The target is serine acetyltransferase from Eubacteriales, possibly a single domain of it, and the binder is an antibody Fv.

Target sequence: MQSSKTWKYTDKSGGGLTIYHGHGTVVNLYKAGKNLSVYQGVTIGNKGNGSRSEITPTIGDNVSICANATVIGGIKIGNNVVIGAGSVVTKDVPDNCVAYGNPAVLKKR

Starting binder, heavy chain (H:) and light chain (L:), each numbered sequentially: VH: EVQLVESGGGLVQPKGSLKLSCATSGFTFSDYYMHWVRQAPGKDLEWVARINSKASGSATYYAASVKDRITISRDDSQSMLYLEMNSLRSEDTAMYYCVRDGEGSFSGYFEFWGQGTTLTVSS VL: EIQMTQTTSSLSASLGDRVTISCRASQDIFDFLNWYQQQPDGAVKLLIYYADDLASGVPSRFSGSGSGTDYSLTITNLEQEDIATYFCQQGGVTGYTFGGGTKLEIK

This is the structural model for those sequences.
């Protein structure tokens, strides 16, 4: 396993990103806003072929990705989003939503 | 109707071993995450272990208090959940519940509970 | 780990009453708060999941509310079968943790 933190293109976001790393967390995202929280066992990664922006997640502000969740692909996670523990998210999550389950379902905050 | 029936509890001596069973029916067992939850006399409910669905590779997870002494397992062909416990201690004395996760996986809530089976570790 | 606190360990009320049981988390749990009923014989069933969603087969006199760190279970029109211990639980952030329970007695 690589180090608990992998950053590509994050310097473009202007900072403010906070990542908690536990054992088993891998972070490969295209862009993230401020106040991203990531718990242990999380996988954030790419899916498919294409440029990094097409295959790697973009994440907004004030997002929490709870323990053992999986966020994969060239999807957009909005602002004020919570990804529940163990969830598998492969589709866009609008602002102010909670995503949970596998496959993930959405509930407005 | 979802049914979860635990068995295999009883009286054991310290450092002994026991295997609990849970017979399930009324749902497609292999699709669901399953748990064991216990409650010592006069104490809070405590999550013990989880085993993921077949599609999620039947991965196992344990509470720190029981790690290395307990093994959760499943037999999808017989719709059975198991908990093997070794090196038993007095603090393992509890009612043990077989529990089904909500909506097949990763709900974060415990949708169906068995009646429980009691394990008593003699002092 | 996330601590779940039910400060009221026991509660007495009359048949027909409305009661509210509180639960507090040590951090924001984003509405991943569940409520369970444990009968005196030990049988447990889910009442409420995700703070306010009623589980199948549960009477509508049970309801959940709250957000952030503070959550409540409300029972209206208390009936004899509501004599039980009520537990809150989280499992949507990290780990699985239960509150200490609130025992409801009917006077």
């Amino acid at each position: 396993m690589q180090s608990s933190k992998t950053w590509k293109y994050t310097d473009k976001s202007g900072g403010g990103l906070t990542i908690y790393h536990g054992h088993g967390t891998v972070v490969n995202l295209y862009k993230a806003g401020k106040n991203l929280s990531v718990y242990q066992g999380v996988t954030i990664g790419n899916k498919g072929n294409g440029s990094r922006s097409e295959i790697t997640p973009t994440i907004g502000d004030n997002v929490s990705i709870c323990a053992n969740a999986t966020v994969i692909g060239g999807i957009k996670i909005g602002n004020n989003v919570v990804i529940g523990a163990g969830s598998v998210v492969t589709k866009d999550v609008p602002d102010n939503c909670v995503a949970y389950g596998n496959p993930a379902v959405l509930k407005k905050r | 109707e979802v049914q979860l029936v635990e068995s295999g509890g009883g009286l054991v001596q310290p450092k002994g071993s026991l295997k609990l069973s849970c017979a399930t029916s009324g749902f497609t067992f292999s699709d669901y995450y399953m748990h064991w939850v216990r409650q010592a006399p006069g104490k809070d409910l405590e999550w013990v272990a989880r085993i993921n669905s077949k599609a999620s590779g039947s991965a196992t997870y344990y509470a720190a208090s029981v790690k290395d002494r307990i093994t959760i397992s499943r037999d999808d062909s017989q719709s059975m959940l198991y908990l093997e416990m070794n090196s038993l201690r007095s603090e393992d004395t509890a009612m043990y519940y077989c529990v089904r996760d909500g909506e097949g996986s990763f709900s974060g809530y415990f949708e169906f509970w068995g009646q429980g089976t009691t394990l008593t570790v003699s002092s | 780990e996330i601590q779940m606190t039910q400060t009221t360990s026991s509660l007495s009320a009359s048949l027909g009453d409305r009661v509210t049981i509180s639960c507090r988390a040590s951090q924001d749990i984003f509405d991943f708060l569940n409520w369970y009923q444990q009968q005196p014989d030990g049988a447990v069933k889910l009442l409420i999941y995700y703070a306010d969603d009623l589980a199948s087969g549960v009477p509508s006199r049970f309801s959940g509310s709250g957000s952030g760190t503070d959550y409540s279970l409300t029972i209206t029109n208390l009936e004899q079968e509501d004599i039980a211990t009520y537990f809150c639980q989280q499992g949507g952030v990290t780990g699985y943790t239960f509150g200490g329970g609130t025992k409801l007695e009917i006077k």

All structures and binding outcomes below are computed, not measured, so experiments may show something different. Residues without a chain prefix belong to the target.

### Round 1: L:D31F

The L:D31F variant is thought to leave this binder just as able to bind the target, so the baseline remains the starting design. Position 31 lies in CDR-L1, where the aspartate has no steady contact with the target. The phenylalanine reaches V98 and R109, but L:Y50 in CDR-L2 loses its own contacts with V98 and K107. The new aromatic surface probably does little more than replace what the neighbouring tyrosine gives up.

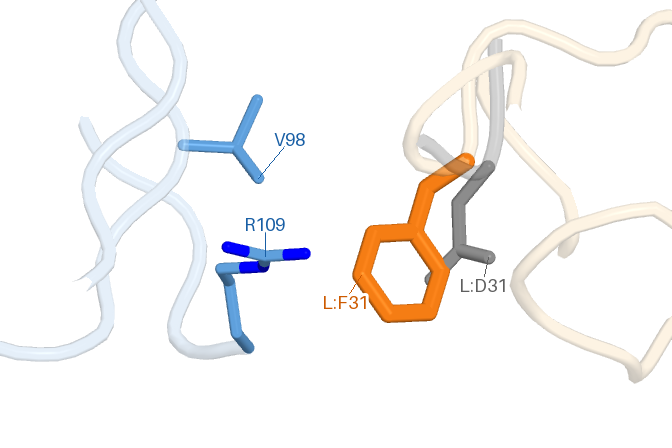
Close-up of L:D31F beside target residues V98 and R109, with the old side chain in gray, the new one in orange and the target in blue. Only one of the repeated predictions is pictured each time, with dashes for its possible hydrogen bonds; the text counts only contacts that most of the models share.

### Round 2: H:G104S/H:F106P

Following H:G104S/H:F106P, binding to the target is predicted to be enhanced, and the double mutant becomes the baseline. Both positions are in CDR-H3. H:G104 makes no steady contact, whereas the serine side chain hydrogen-bonds to the backbone of P103 and rests against V105. At 106, proline keeps the phenylalanine's contacts with G86 and G101 and adds a backbone-to-backbone hydrogen bond with G101. Nearby, H:S107 now touches Y100. A small polar side chain and a compact nonpolar one seem to suit this surface, though the round cannot say which mutation matters more.

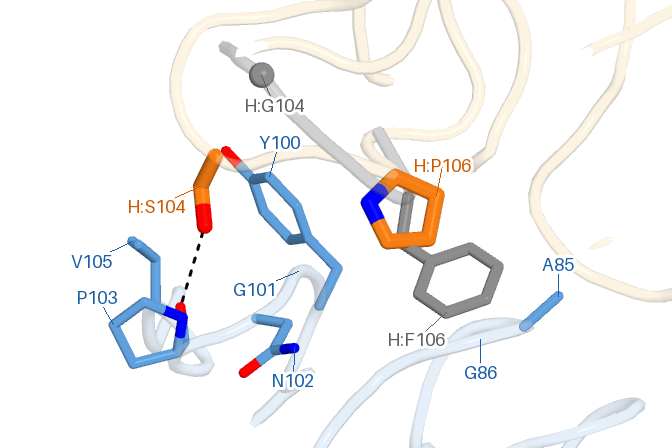
Close-up of H:G104S and H:F106P near target residues G86, Y100, G101, P103 and V105.

### Round 3: L:D53P/L:G92N

Mutant: L:D53P/L:G92N; predicted classification: affinity-neutral. The baseline is unchanged. L:D53, in CDR-L2, forms a salt bridge with K107, which the uncharged proline cannot do. In CDR-L3, asparagine at 92 preserves the glycine's backbone-to-backbone hydrogen bond with A85. H:S107 also loses its contact with Y100. The lost salt bridge may be partly covered by L:D52, which also pairs with K107, but a small gain from one mutation could equally be hiding a small cost from the other.

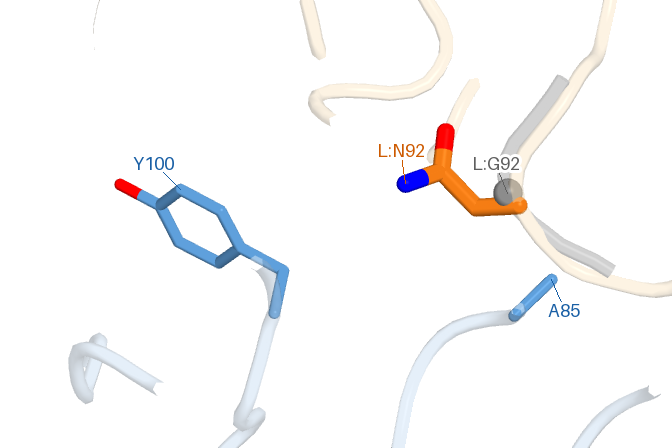
Close-up of L:G92N with target residues A85 and Y100.

### Round 4: L:G91S

The L:G91S variant is thought to leave this binder far less able to bind the target, and the baseline stays in place. L:G91 belongs to CDR-L3 and only grazes A85, so little direct contact is at stake. With serine there, however, the model no longer places the residue reliably against the target. The likeliest reason is size: even a small side chain may be too much where glycine has none.

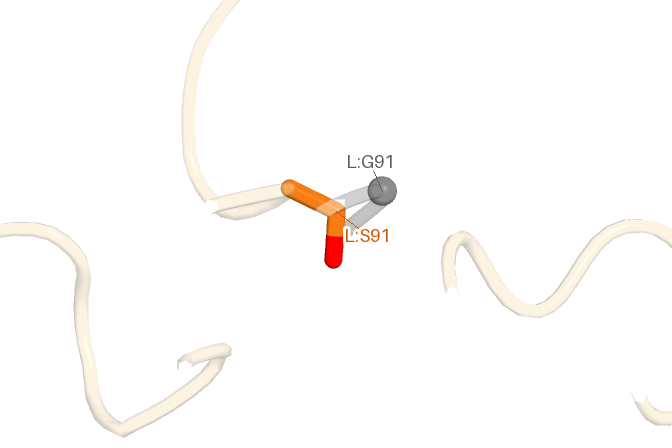
Close-up of L:G91S, where no target residue is near enough to be drawn.

### Round 5: H:S107D

Following H:S107D, binding to the target is predicted to be reduced, and the mutation is not carried forward. In the baseline, this CDR-H3 serine sits against Y100. The aspartate makes only marginal contact with Y100 and G101, and the loop around it loosens: H:S105 loses its backbone hydrogen bond with N102, while H:P106 loses both its backbone hydrogen bond and its packing with G101. A negative charge probably sits poorly here, since it gains no charged partner in return.

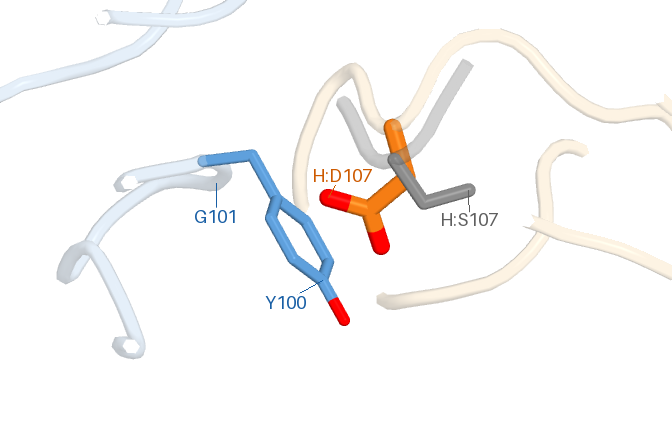
Close-up of H:S107D facing target residues Y100 and G101.

### Round 6: H:S56L/L:V93T

Mutant: H:S56L/L:V93T; predicted classification: strongly affinity-reducing. The baseline does not move. H:S56, in CDR-H2, lies at the edge of N102, and leucine makes the same marginal contact. L:V93, in CDR-L3, lies against Y39 and C66 and shares a backbone hydrogen bond with A67; threonine keeps all of this. The contacts therefore do not explain the size of the loss. One possibility is polarity, since leucine puts a greasy side chain beside a polar asparagine and threonine puts a hydroxyl where valine is nonpolar, but the two effects cannot be separated.

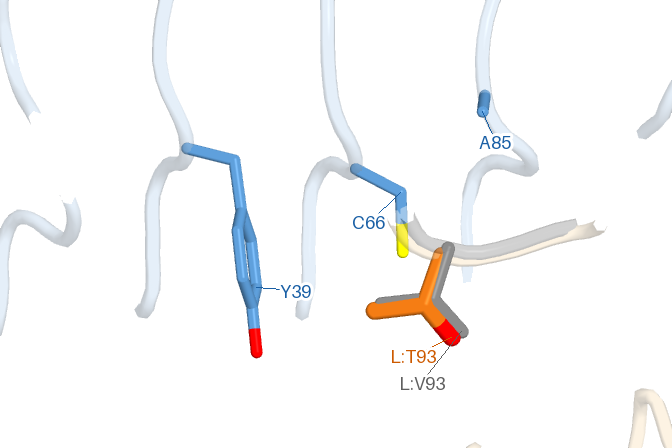
Close-up of L:V93T against target residues Y39 and C66, with A85 nearby.

### Round 7: L:V93Y

The L:V93Y variant is thought to leave this binder far less able to bind the target, and the baseline is retained. This time position 93 changes alone. Valine's contacts with Y39 and C66 and its backbone hydrogen bond with A67 can no longer be counted on, because the tyrosine has no dependable placement in the model. Tyrosine is much larger than valine, so the site is probably too tight for it.

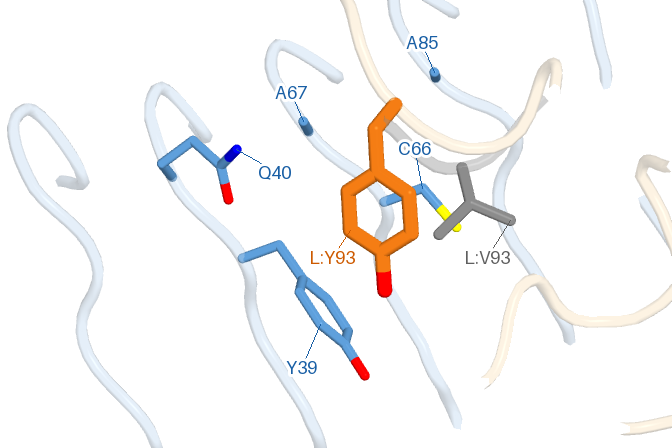
Close-up of L:V93Y around target residues Y39, Q40, C66, A67 and A85.

### Round 8: L:Y50W/L:G91V

Following L:Y50W/L:G91V, binding to the target is predicted to be reduced, and the baseline is kept. At 50, tyrosine rests on V98 and K107; tryptophan rests on Y100 and K107, and its backbone hydrogen-bonds to K107. Valine at 91 adds only faint contact with A85 and Y100. Across the interface, H:S104 gains a hydrogen bond to the backbone of N102, but H:S105, H:P106 and H:S107 lose contacts with N102, G101 and Y100 respectively. The added bulk in the light chain may disturb the fit of CDR-H3, though either mutation could be responsible.

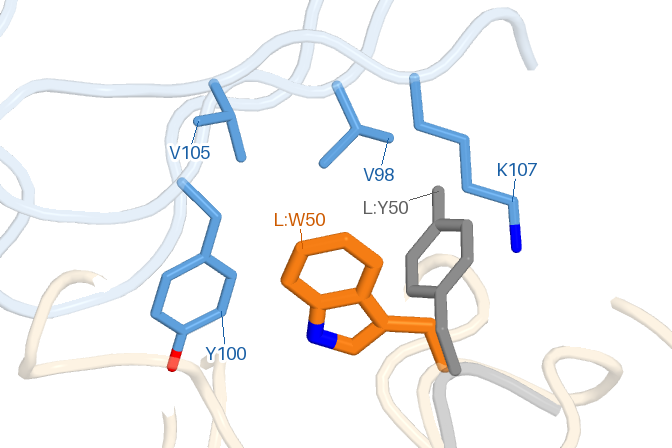
Close-up of L:Y50W with target residues V98, Y100, V105 and K107.

### Round 9: H:S107G

Mutant: H:S107G; predicted classification: affinity-neutral. The baseline stands. Serine's contact with Y100 shrinks to a light touch once the side chain is gone, yet the prediction hardly changes. The serine side chain therefore seems to contribute little, which suggests that the aspartate of round 5 suffers from what it introduces more than from what it removes.

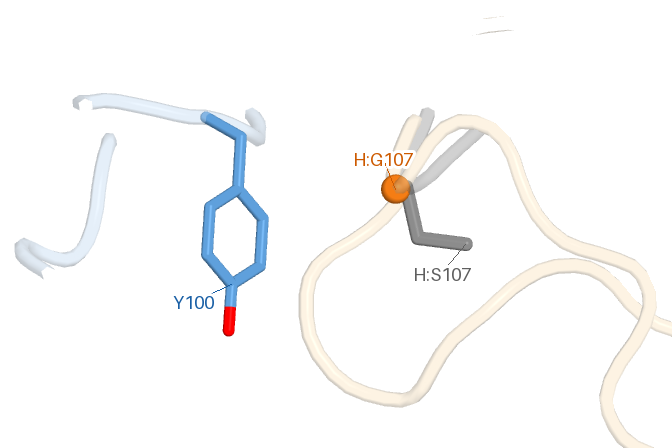
Close-up of H:S107G next to target residue Y100.

### Round 10: H:P106A/L:F32T

The H:P106A/L:F32T variant is thought to leave this binder far less able to bind the target, so neither mutation is kept. H:P106 touches G86 and G101 and hydrogen-bonds through its backbone to G101. L:F32, in CDR-L1, covers V82, G84 and V98. Neither replacement is placed with confidence. Both are smaller, and threonine also swaps an aromatic ring for a polar side chain beside two valines. Loss of nonpolar contact is a reasonable explanation, but the share of each mutation is unknown.

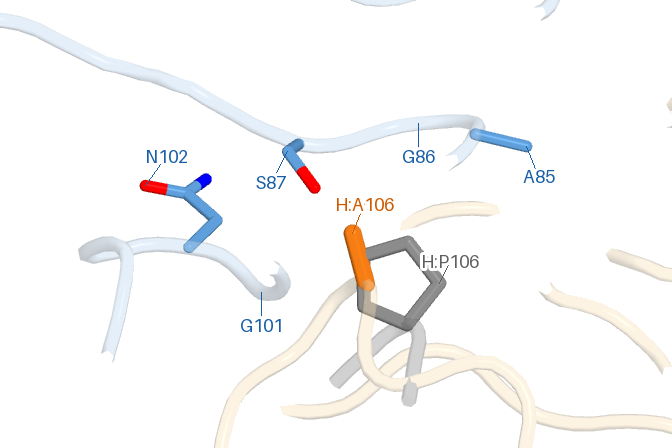
Close-up of H:P106A near target residues G86 and G101.

### Round 11: L:D31F

Following L:D31F, binding to the target is predicted to be enhanced, and the variant becomes the baseline. This is the mutation of round 1, now made alongside H:S104 and H:P106. Aspartate again has no steady contact, while phenylalanine rests on R109. H:S107 loses its contact with Y100, which round 9 suggests is affordable. An aromatic ring can sit favourably against arginine, and here, unlike in round 1, L:Y50 is not reported to lose contacts in exchange.

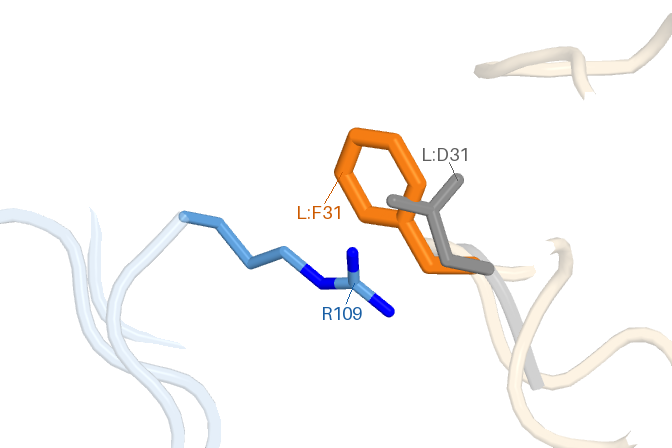
Close-up of L:D31F, on the updated baseline, with target residue R109.

### Round 12: L:F30D

Mutant: L:F30D; predicted classification: strongly affinity-reducing. The baseline is unaffected. L:F30, in CDR-L1, fills a patch formed by S64, C66 and V82. Aspartate has no reliable position there. It is smaller and negatively charged, and probably cannot replace an aromatic ring on a largely nonpolar surface.

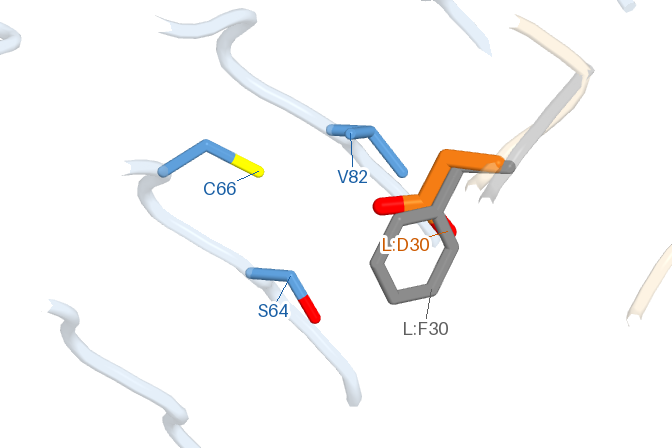
Close-up of L:F30D, laid onto the earlier design's pose, with target residues S64, C66 and V82.

### Round 13: L:F30Y/L:Y50A

The L:F30Y/L:Y50A variant is thought to leave this binder just as able to bind the target, and the baseline carries on. Tyrosine at 30 keeps the contacts with S64, C66 and V82 and adds a hydrogen bond to S64. At 50, the baseline tyrosine touches Y100 and hydrogen-bonds through its backbone to R109; alanine loses the Y100 contact, and its backbone bonds to K107 instead. CDR-H3 also exchanges some contacts for others. The ring at 30 appears to be what matters there, although a benefit at one position could be masking a cost at the other.

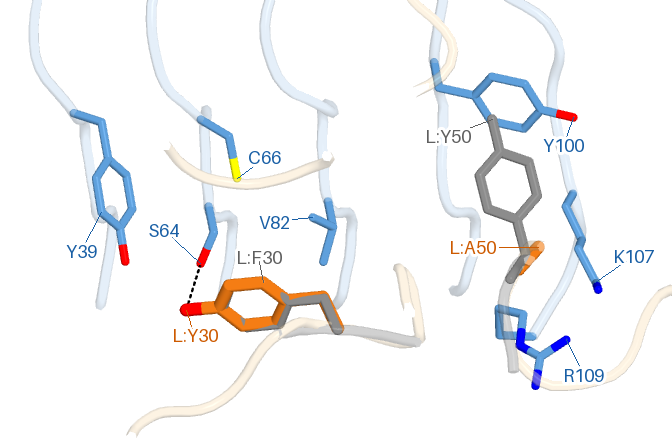
Close-up of L:F30Y and L:Y50A among target residues S64, C66, V82, Y100, K107 and R109.

### Round 14: L:Y50H

Following L:Y50H, binding to the target is predicted to be enhanced, and histidine enters the baseline. It keeps the contact with Y100 but gives up the backbone hydrogen bond to R109. In CDR-H3, H:S104 now reaches V105 and H:S107 returns to Y100. Histidine is a smaller aromatic than tyrosine, so it may preserve the ring contact while leaving CDR-H3 more room.

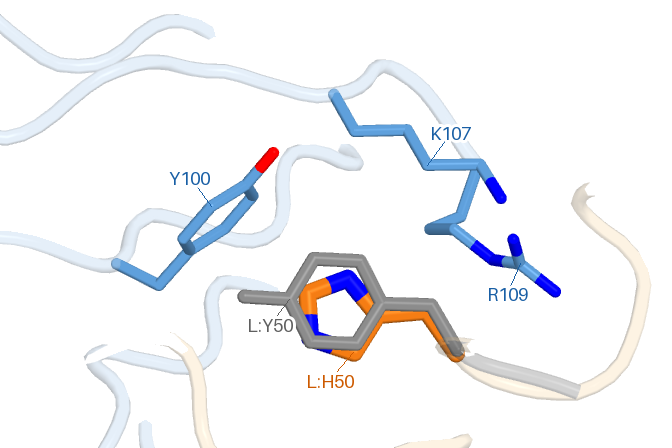
Close-up of L:Y50H with target residues Y100, K107 and R109.

### Round 15: H:S107R/L:D53T

Mutant: H:S107R/L:D53T; predicted classification: strongly affinity-reducing. The baseline holds. Arginine still touches Y100, but threonine trades the K107 salt bridge for a passing contact. L:D52 loses its salt bridge with R109, and H:S104 loses its contacts with Y100 and V105; new backbone hydrogen bonds from H:S104 to N102 and from L:H50 to K107 do not compensate. Adding a positive charge and removing a negative one is probably unhelpful near K107 and R109, but the two mutations are not separated.

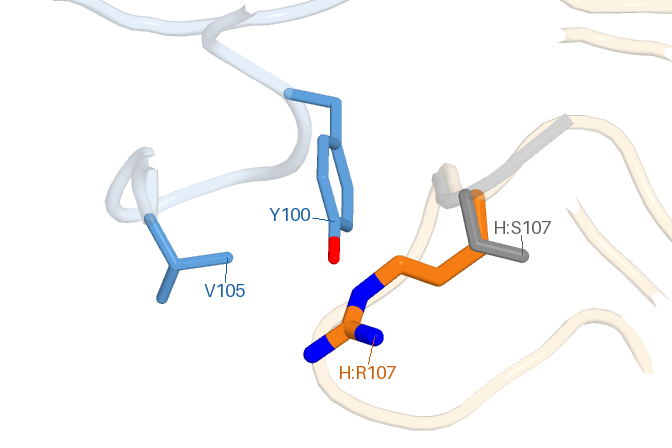
Close-up of H:S107R beside target residues Y100 and V105.

### Round 16: L:Q27V/L:G92I

The L:Q27V/L:G92I variant is thought to leave this binder far less able to bind the target, and the baseline is not replaced. L:Q27, in CDR-L1, hydrogen-bonds to Y39, which valine's side chain cannot do. L:G92 bonds through its backbone to A85. Neither new residue has a trustworthy placement. Lost polarity at 27 and added bulk at 92 are both plausible causes, and the round does not choose between them.

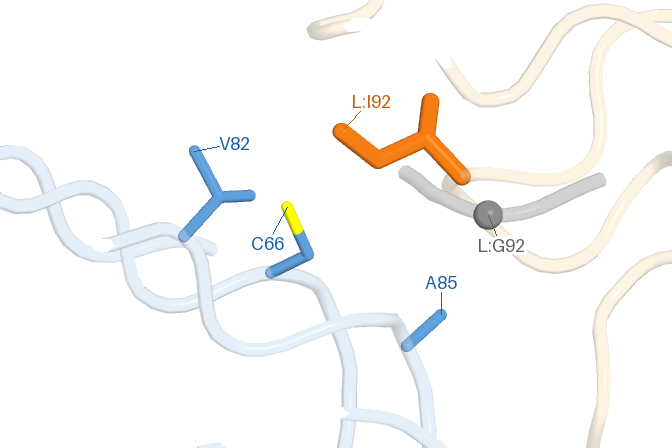
Close-up of L:G92I, laid onto the earlier design's pose, with target residues C66, V82 and A85.

### The final design

The best design overall is the round 14 variant, which carries H:G104S, H:F106P, L:D31F and L:Y50H. It is predicted to bind far better than the starting design.

Final binder, heavy and light chains: VH: EVQLVESGGGLVQPKGSLKLSCATSGFTFSDYYMHWVRQAPGKDLEWVARINSKASGSATYYAASVKDRITISRDDSQSMLYLEMNSLRSEDTAMYYCVRDGESSPSGYFEFWGQGTTLTVSS VL: EIQMTQTTSSLSASLGDRVTISCRASQDIFFFLNWYQQQPDGAVKLLIYHADDLASGVPSRFSGSGSGTDYSLTITNLEQEDIATYFCQQGGVTGYTFGGGTKLEIK

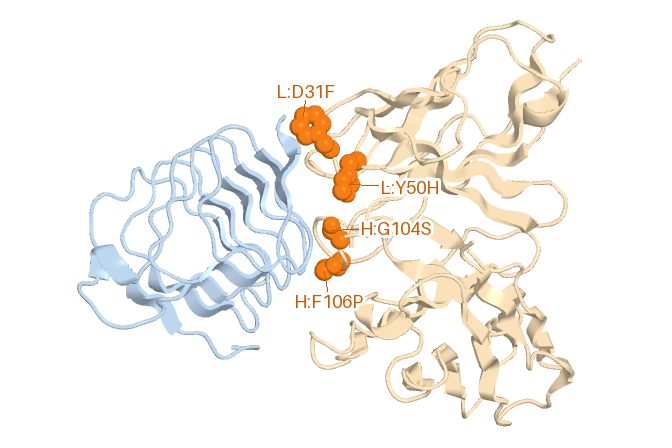
The whole final complex, with the target in pale blue, the binder in pale orange and the side chains that differ from the start as orange spheres.

### What this target asks of a binder

The predictions favor an aromatic CDR-L1. Position L:30 wants a ring over S64, C66 and V82: phenylalanine and tyrosine are both tolerated, aspartate is not. L:F31 helps against R109, but only once CDR-H3 has changed. L:F32 covers G84 and V98 and is best left alone, although its one replacement came with another mutation.

In CDR-L3, L:93 favors valine, and L:91 favors glycine. L:92 may accept asparagine but perhaps not isoleucine. At L:50, histidine does best against Y100. L:D52 and L:D53 offer negative charge to K107 and R109, though L:D53 may be dispensable.

In CDR-H3, H:S104 and H:P106 together suit the stretch from G101 to V105. H:107 should stay small and uncharged: glycine matches serine, aspartate is worse, and arginine fails in company with L:D53T. Above all, the predictions advise against charge on the nonpolar patch and against bulk where CDR-L3 runs close to the target.